The target is a Cupin 2 conserved barrel domain protein from Fusobacteriales, possibly a single domain of the full protein.

Target sequence: MVIKSEKAEKMVSEKPRGGKGIIINNRYLDSHELDNNLQGFYVNELEPSGEIGYHMHEGEEEIYYVLEGNGIILDNGKEVPIEKGDVIYTKSGESHGMINTGKEPLKFIGFIVKK

The starting design was a 75-residue minibinder: GEKDAKAIFKQMLKDYERFQRAEKKGDLSLASVLKNDILRAAEVILASSAITKARKRFTRPIANYVKQIMWERSQ

Structure prediction before any mutation:
């Protein structure tokens, strides 16, 4: 099955996880249509100076893959710079937050696996 | 000192994780105690010259969120 980019559901929200600014989430997969543990697959854009607030995952794991831009991940209390090509893996019971430190949108793939 | 501020920041993040669990389970008594601990830590962190700009940016939304959620739950 091929999911064309124009069929992704565009979701726009403010202050993601209590953070700052605008995030665009382009959802390609709906968990209700899956017969596996994949809960979602997103191509996300966090605006310049935007923030995803620090938050915990329970019963699920999340992976980010950075497509474009620069930022900082707060990875279980550790401040780590990120850039294109980096992977962020957050296990169940772990926490992360994200800041876009660049002047361009921070673009990243996100997908969630239910435990 | 710097070690103290870094330790306070890490403890605040642990308390926030505990807060999120307590709130989700409806344990409002524990959530209220954790809110107060988080807000005290956040005040120290935001006033510290030893904390990175990024850590301060992560701290302010945490403080605002725990205040807002506990207010909403108390209504």
């Amino acid at each position: 099955m091929v999911i064309k980019s124009e069929k992704a559901e565009k979701m726009v929200s403010e202050k993601p996880r209590g953070g700052k600014g605008i995030i665009i989430n382009n959802r390609y997969l709906d968990s209700h249509e899956l017969d596996n543990n994949l809960q979602g697959f997103y191509v996300n854009e966090l605006e310049p100076s935007g923030e995803i607030g620090y938050h915990m995952h329970e019963g699920e794991e999340e992976i980010y893959y950075v497509l474009e831009g620069n930022g900082i991940i707060l990875d279980n209390g550790k401040e780590v710079p990120i850039e294109k090509g980096d992977v962020i893996y957050t296990k169940s019971g772990e926490s992360h937050g994200m800041i876009n430190t660049g002047k361009e949108p921070l673009k990243f793939i996100g997908f969630i696996v239910k435990k | 000192g710097e070690k103290d501020a870094k330790a306070i920041f890490k403890q605040m993040l642990k308390d926030y994780e505990r807060f999120q669990r307590a709130e989700k389970k409806g344990d409002l008594s524990l959530a209220s105690v954790l809110k107060n601990d988080i807000l005290r830590a956040a005040e120290v962190i935001l006033a510290s010259s030893a904390i990175t700009k990024a850590r301060k940016r992560f701290t302010r939304p945490i403080a605002n969120y725990v205040k807002q959620i506990m207010w909403e739950r108390s209504q």

The site lay mostly on the target's strands, where Y54, M56, I72, L74 and I99 offered a largely hydrophobic surface alongside the acidic E51, E58 and E79 and a loop carrying R17, G18 and G19. The binder met it with helices 1 and 3. All structures and shifts in binding described here were computed from modelled interfaces, and none was measured.

The first mutant was L13A, in helix 1, where the leucine had rested against target Y54, L74 and G77. It ranked far worse than the starting design. The model could no longer place the binder reliably, probably because alanine was too small to fill the space between those residues.

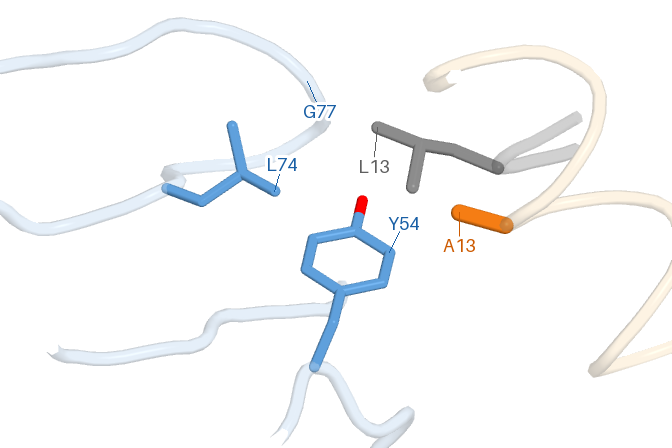
L13A overlaid on the earlier pose beside target Y54, L74 and G77, with the old side chain gray, the new one orange and target residues blue. Only one of the repeated predictions is pictured each time, with dashes for its possible hydrogen bonds; the text goes by what most predictions agree on, which may be fewer bonds.

L13V+E17D shortened the same leucine along with binder E17, which had hydrogen-bonded to target Y54 and S95 and touched M56. Predicted binding was reduced, and no dependable bound arrangement emerged. Both changes kept the chemistry while removing a carbon, so lost reach was a plausible cause at either position.

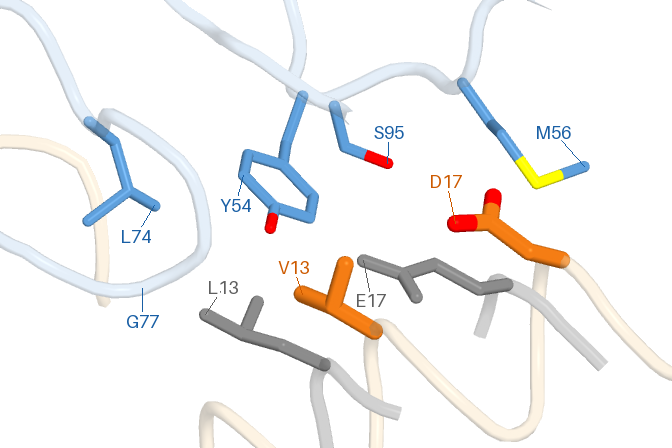
L13V+E17D overlaid on the earlier pose, with target Y54, M56, L74 and S95.

S49P+P61N put a proline into a binder loop that had no consistent target contact, and removed one from helix 3 that had grazed target G18, G19 and E51. This mutant ranked far better and became the best design so far. N61 hydrogen-bonded to target E51, while binder F58 gained contact with E51 and Y65 with target G18; binder R57 lost its packing against E51 but kept the salt bridge. The new bond, a more regular helix or a stiffer loop could each have helped.

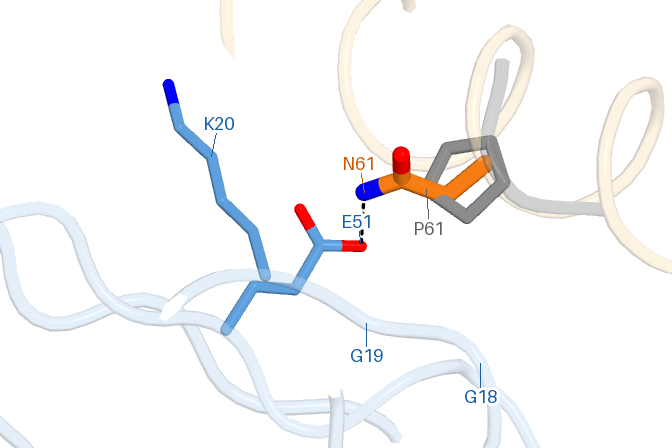
P61N beside target G18, G19, K20 and E51.

On that background, F58I replaced a helix 3 ring that had lain against target E51, L74, G97, M98 and I99. Predicted binding was greatly reduced, and the binder's position became uncertain. Glycine leaves room for a flat ring to lie close to a strand, and branched isoleucine probably fitted that space poorly.

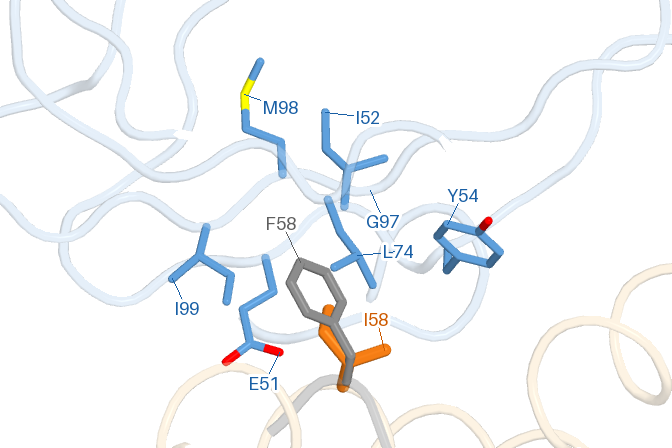
F58I among target E51, L74, G97, M98 and I99.

F58Y kept the ring that had covered this patch and added only a hydroxyl. By the model, it too was far less likely to bind. No convincing complex formed, which suggested that the patch had no room for the hydroxyl, or no partner to repay its burial.

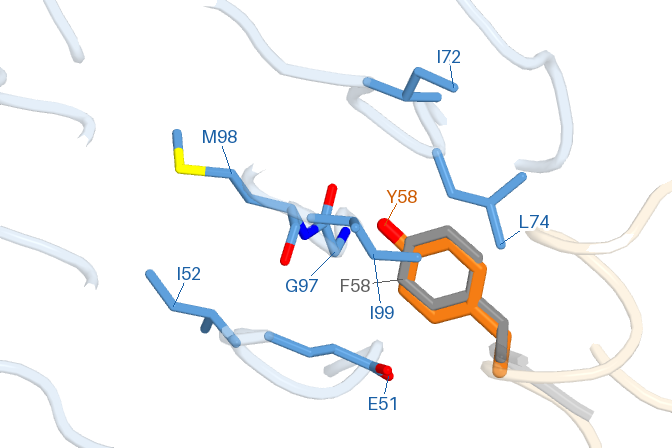
F58Y with target I72, L74, G97 and I99.

E17Q+R55D neutralized the glutamate beside target Y54, M56 and S95, and reversed the charge of a helix 3 arginine that had formed a salt bridge with target E79. The pair ranked worse. Q17 kept M56 and S95 but exchanged the Y54 hydrogen bond for one to the target's G93 backbone, while D55 sat close to E79. Repulsion between those acids was a likely cost, though Q17 may have contributed.

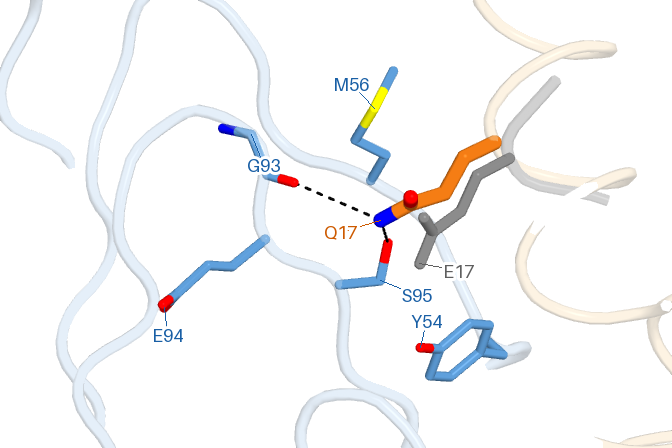
E17Q near target Y54, M56, G93 and S95.

F58E+Y65F put an acid in place of the ring over target L74 and G97, and took the hydroxyl off the tyrosine touching target G18. Predicted binding was sharply reduced, with no reliable placement of the binder. A carboxylate on a hydrophobic patch near target E51 seemed the likelier culprit.

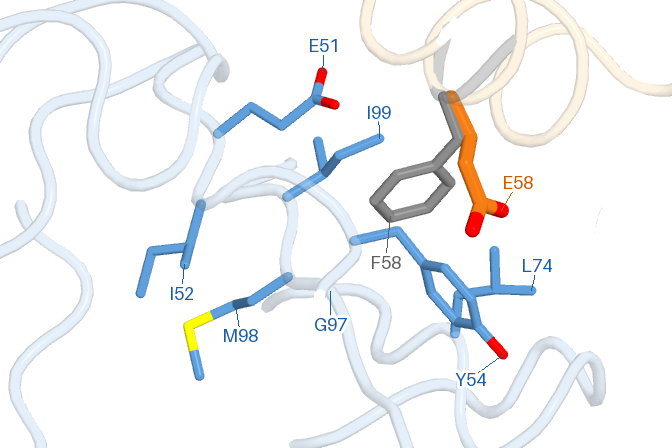
F58E overlaid on the earlier pose, with target E51, L74, G97 and I99.

R55W+F58R replaced both the arginine paired with target E79 and the phenylalanine over target G97. It ranked far worse, and the model settled on no clear binding mode. Although the site had acids nearby, arginine was probably a poor substitute for a nonpolar ring; the tryptophan's share could not be separated.

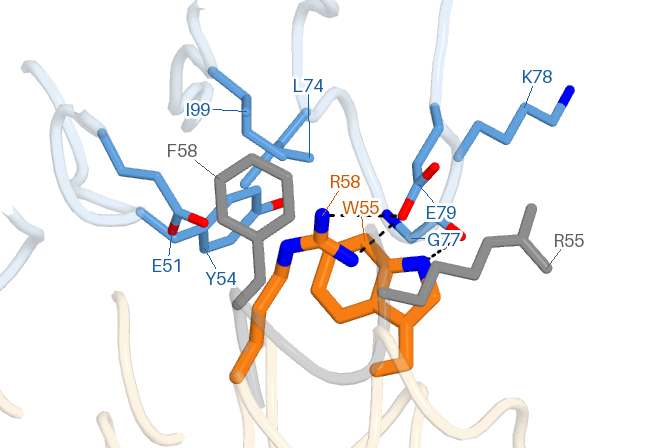
R55W+F58R with target E51, L74, E79 and I99.

Y16W+R57T enlarged a helix 1 residue that had leaned on target Y54, and shortened an arginine that had paired with target E51, hydrogen-bonded to the target's S49 backbone and touched I99, close to the like-charged K20. The mutant was predicted to bind more weakly. W16 stayed against Y54 and bonded to its backbone, but T57 retained only I99. Losing the arginine's polar contacts was a plausible cause, though the bulkier tryptophan may also have cost something.

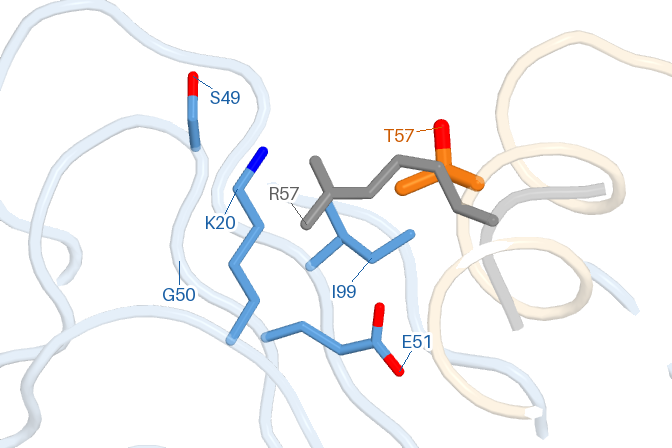
R57T beside target K20, S49, E51 and I99.

L13V+F58H altered the leucine on target Y54 and L74 together with the ring on the target's G97 to I99 stretch. Predicted binding was greatly reduced, and the complex was too uncertain to interpret. A shorter aliphatic side chain and a smaller, more polar ring presumably eroded hydrophobic contact from both helices.

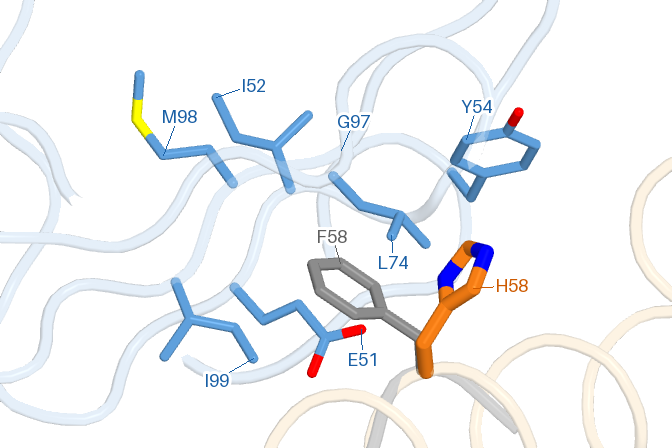
F58H overlaid on the earlier pose, with target L74, G97, M98 and I99.

F58Y+Y65S revisited tyrosine at the patch around target G97 while removing the ring that had met target G18. It ranked far worse, again without a well-defined complex. F58Y had done as much alone, so this said little about S65.

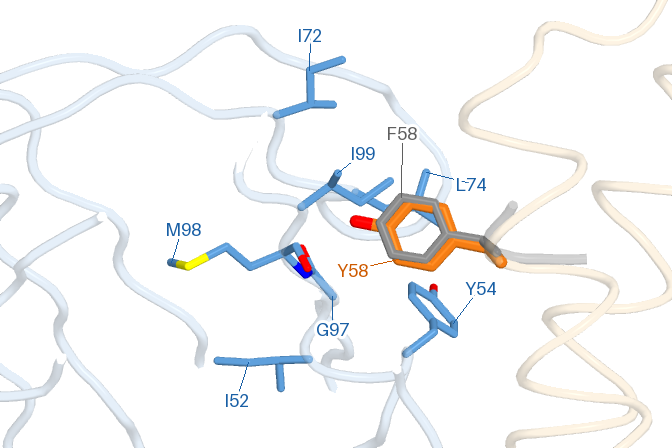
F58Y among target Y54, I72, L74, G97 and I99.

Q20V changed a helix 1 glutamine that had only brushed target H55 and M56. Predicted binding was essentially unchanged, and the valine was not kept. It made no lasting target contact, and binder E17 lost its hydrogen bond to target Y54, suggesting that neither this bond nor the glutamine had contributed much.

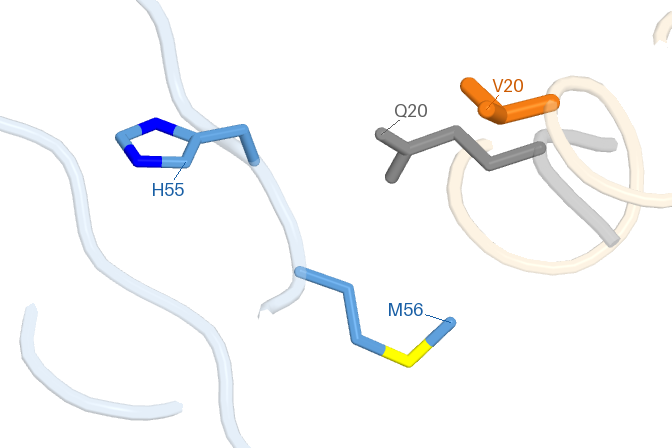
Q20V next to target H55 and M56.

Q20E+R55N made that same glutamine near target H55 and M56 acidic, and replaced the arginine bridging to target E79. Predicted binding was improved, and both changes were carried forward. E20 settled against H55 and M56 and hydrogen-bonded to the M56 backbone, whereas N55 only skimmed target L74 and E79. Binder N61 also gained contact with target G18 and G53. The backbone bond was an attractive explanation, though it was not isolated, and the R55 salt bridge appeared dispensable.

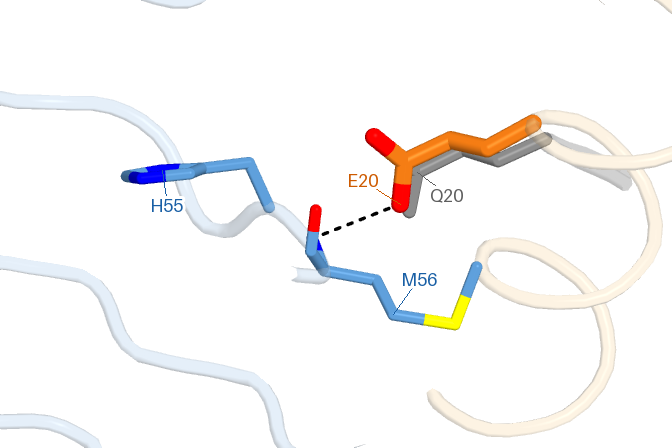
Q20E next to target H55 and M56.

E17F put an aromatic ring where the glutamate had touched target M56 and hydrogen-bonded to S95. It ranked far worse than the best design so far. F17 contacted target M56 and G93 but could not make the S95 bond, and binder R21 lost its packing against target E58. The position seemed to need a polar group with the right reach more than added hydrophobic bulk.

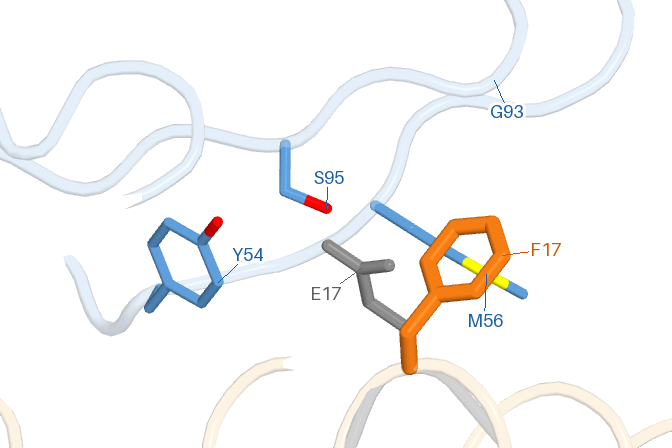
E17F with target Y54, M56, G93 and S95.

K10Q replaced a helix 1 lysine that had made no persistent contact with the target. This mutant was predicted to bind more tightly and became the best design so far. Q10 hydrogen-bonded to the backbone of target G77. With nothing else changed, the gain belonged to this substitution, probably because the amide suited that loop's backbone better than a long, mobile lysine.

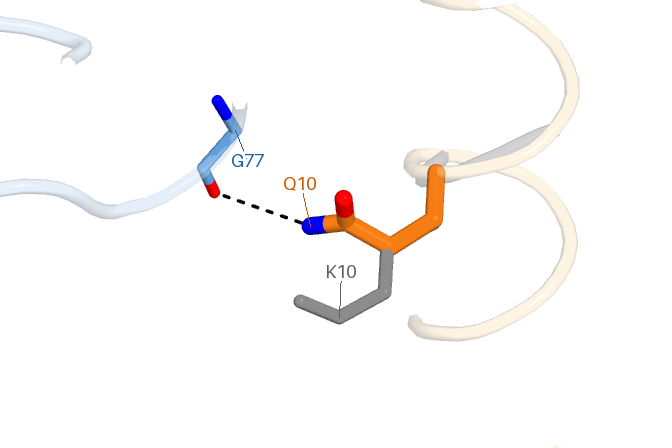
K10Q beside target G77.

L13Y+T52H enlarged the leucine against target Y54 and L74, and replaced a loop threonine that had touched and hydrogen-bonded to target E79. By the model, it was far less likely to bind, and no trustworthy arrangement was found. Taken with alanine and valine, tyrosine hinted that binder position 13 needed leucine's particular size and shape, although the loss of T52 may also have mattered.

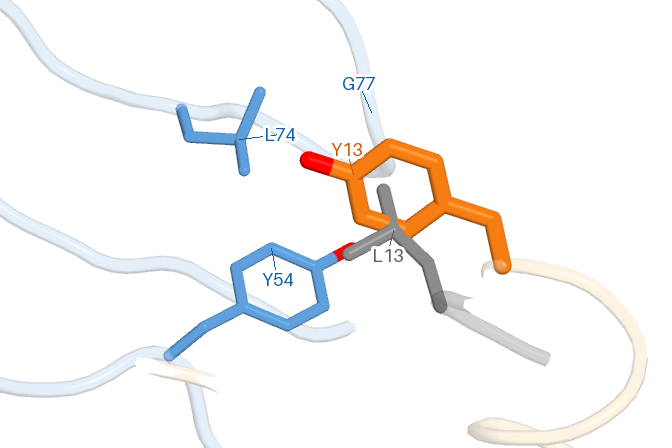
L13Y with target Y54, L74 and G77.

F58M offered a flexible hydrophobic chain in place of the ring on target L74, G97, M98 and I99. Predicted binding was greatly reduced. Yet M58 kept all those neighbours and added target G53, while binder N61 lost G53 and binder R57 came near the like-charged target K20. Those shifts hardly explained so large a drop; perhaps methionine could not match the close fit of a rigid, flat ring.

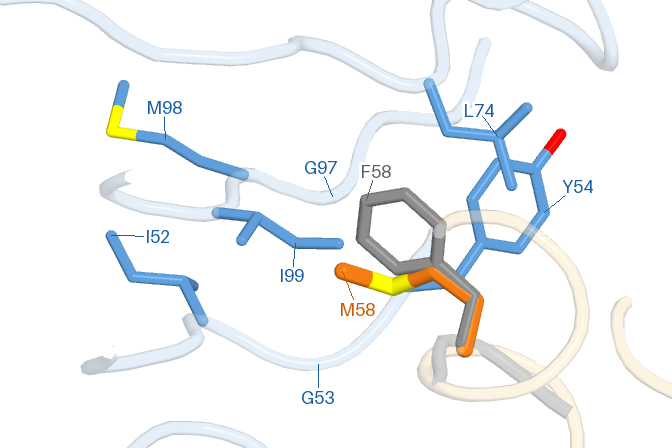
F58M among target G53, L74, G97, M98 and I99.

Y16S removed the helix 1 ring that had leaned on target Y54. It ranked better and was kept. S16 made only glancing contact with Y54, but binder L13 regained target G77 and binder Y65 reached target R17. A smaller residue may have let the helices seat more closely, consistent with the poorer showing of the mutant containing W16, though the local contacts alone did not explain the gain.

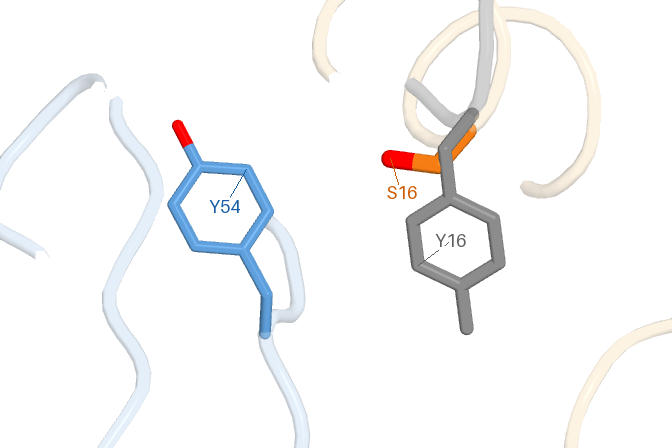
Y16S beside target Y54.

That mutant was the best design overall. It carried K10Q+Y16S+Q20E+S49P+R55N+P61N, ranked far better than the start and had a confidently predicted interface.

Final sequence: GEKDAKAIFQQMLKDSERFERAEKKGDLSLASVLKNDILRAAEVILASPAITKANKRFTRNIANYVKQIMWERSQ

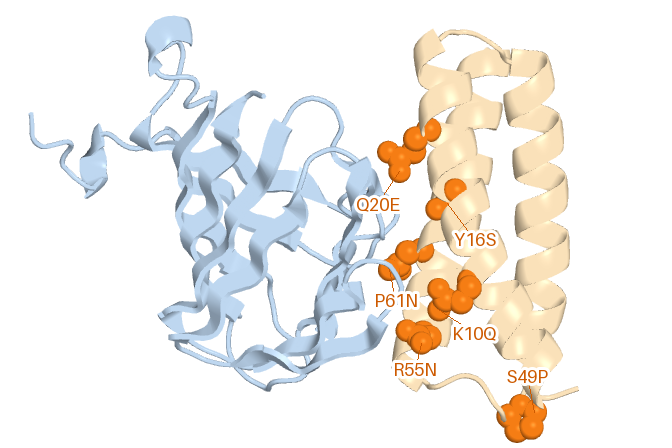
The final complex, with the target pale blue, the binder pale orange and side chains that differ from the start as orange spheres.

For this target, the predictions favored a closely fitted hydrophobic centre: phenylalanine at binder position 58 over target L74 and G97 to I99, and leucine at 13 against target Y54, L74 and G77. Binder F9, A54 and I62 added nonpolar contacts but were never varied. Around that centre, the favored designs had polar side chains within hydrogen-bonding reach, from binder Q10 to the target's G77 backbone, E17 to target S95, E20 to the target's M56 backbone and N61 to target E51. They also retained binder R57 and R21 opposite target E51 and E58, binder T52 on target E79, and binder Y65 against the target's R17 and G18. Serine was preferred to tyrosine at binder position 16, while the support for P49 with N61, and for E20 with N55, came only as pairs.

The predictions argued most strongly against replacing binder F58, even with tyrosine or methionine, against cutting L13 back to alanine, and against phenylalanine at 17. Less certainly, because the changes came in pairs, they also disfavored valine or tyrosine at 13, aspartate or glutamine at 17, shortening R57, and an acid at 55 facing target E79.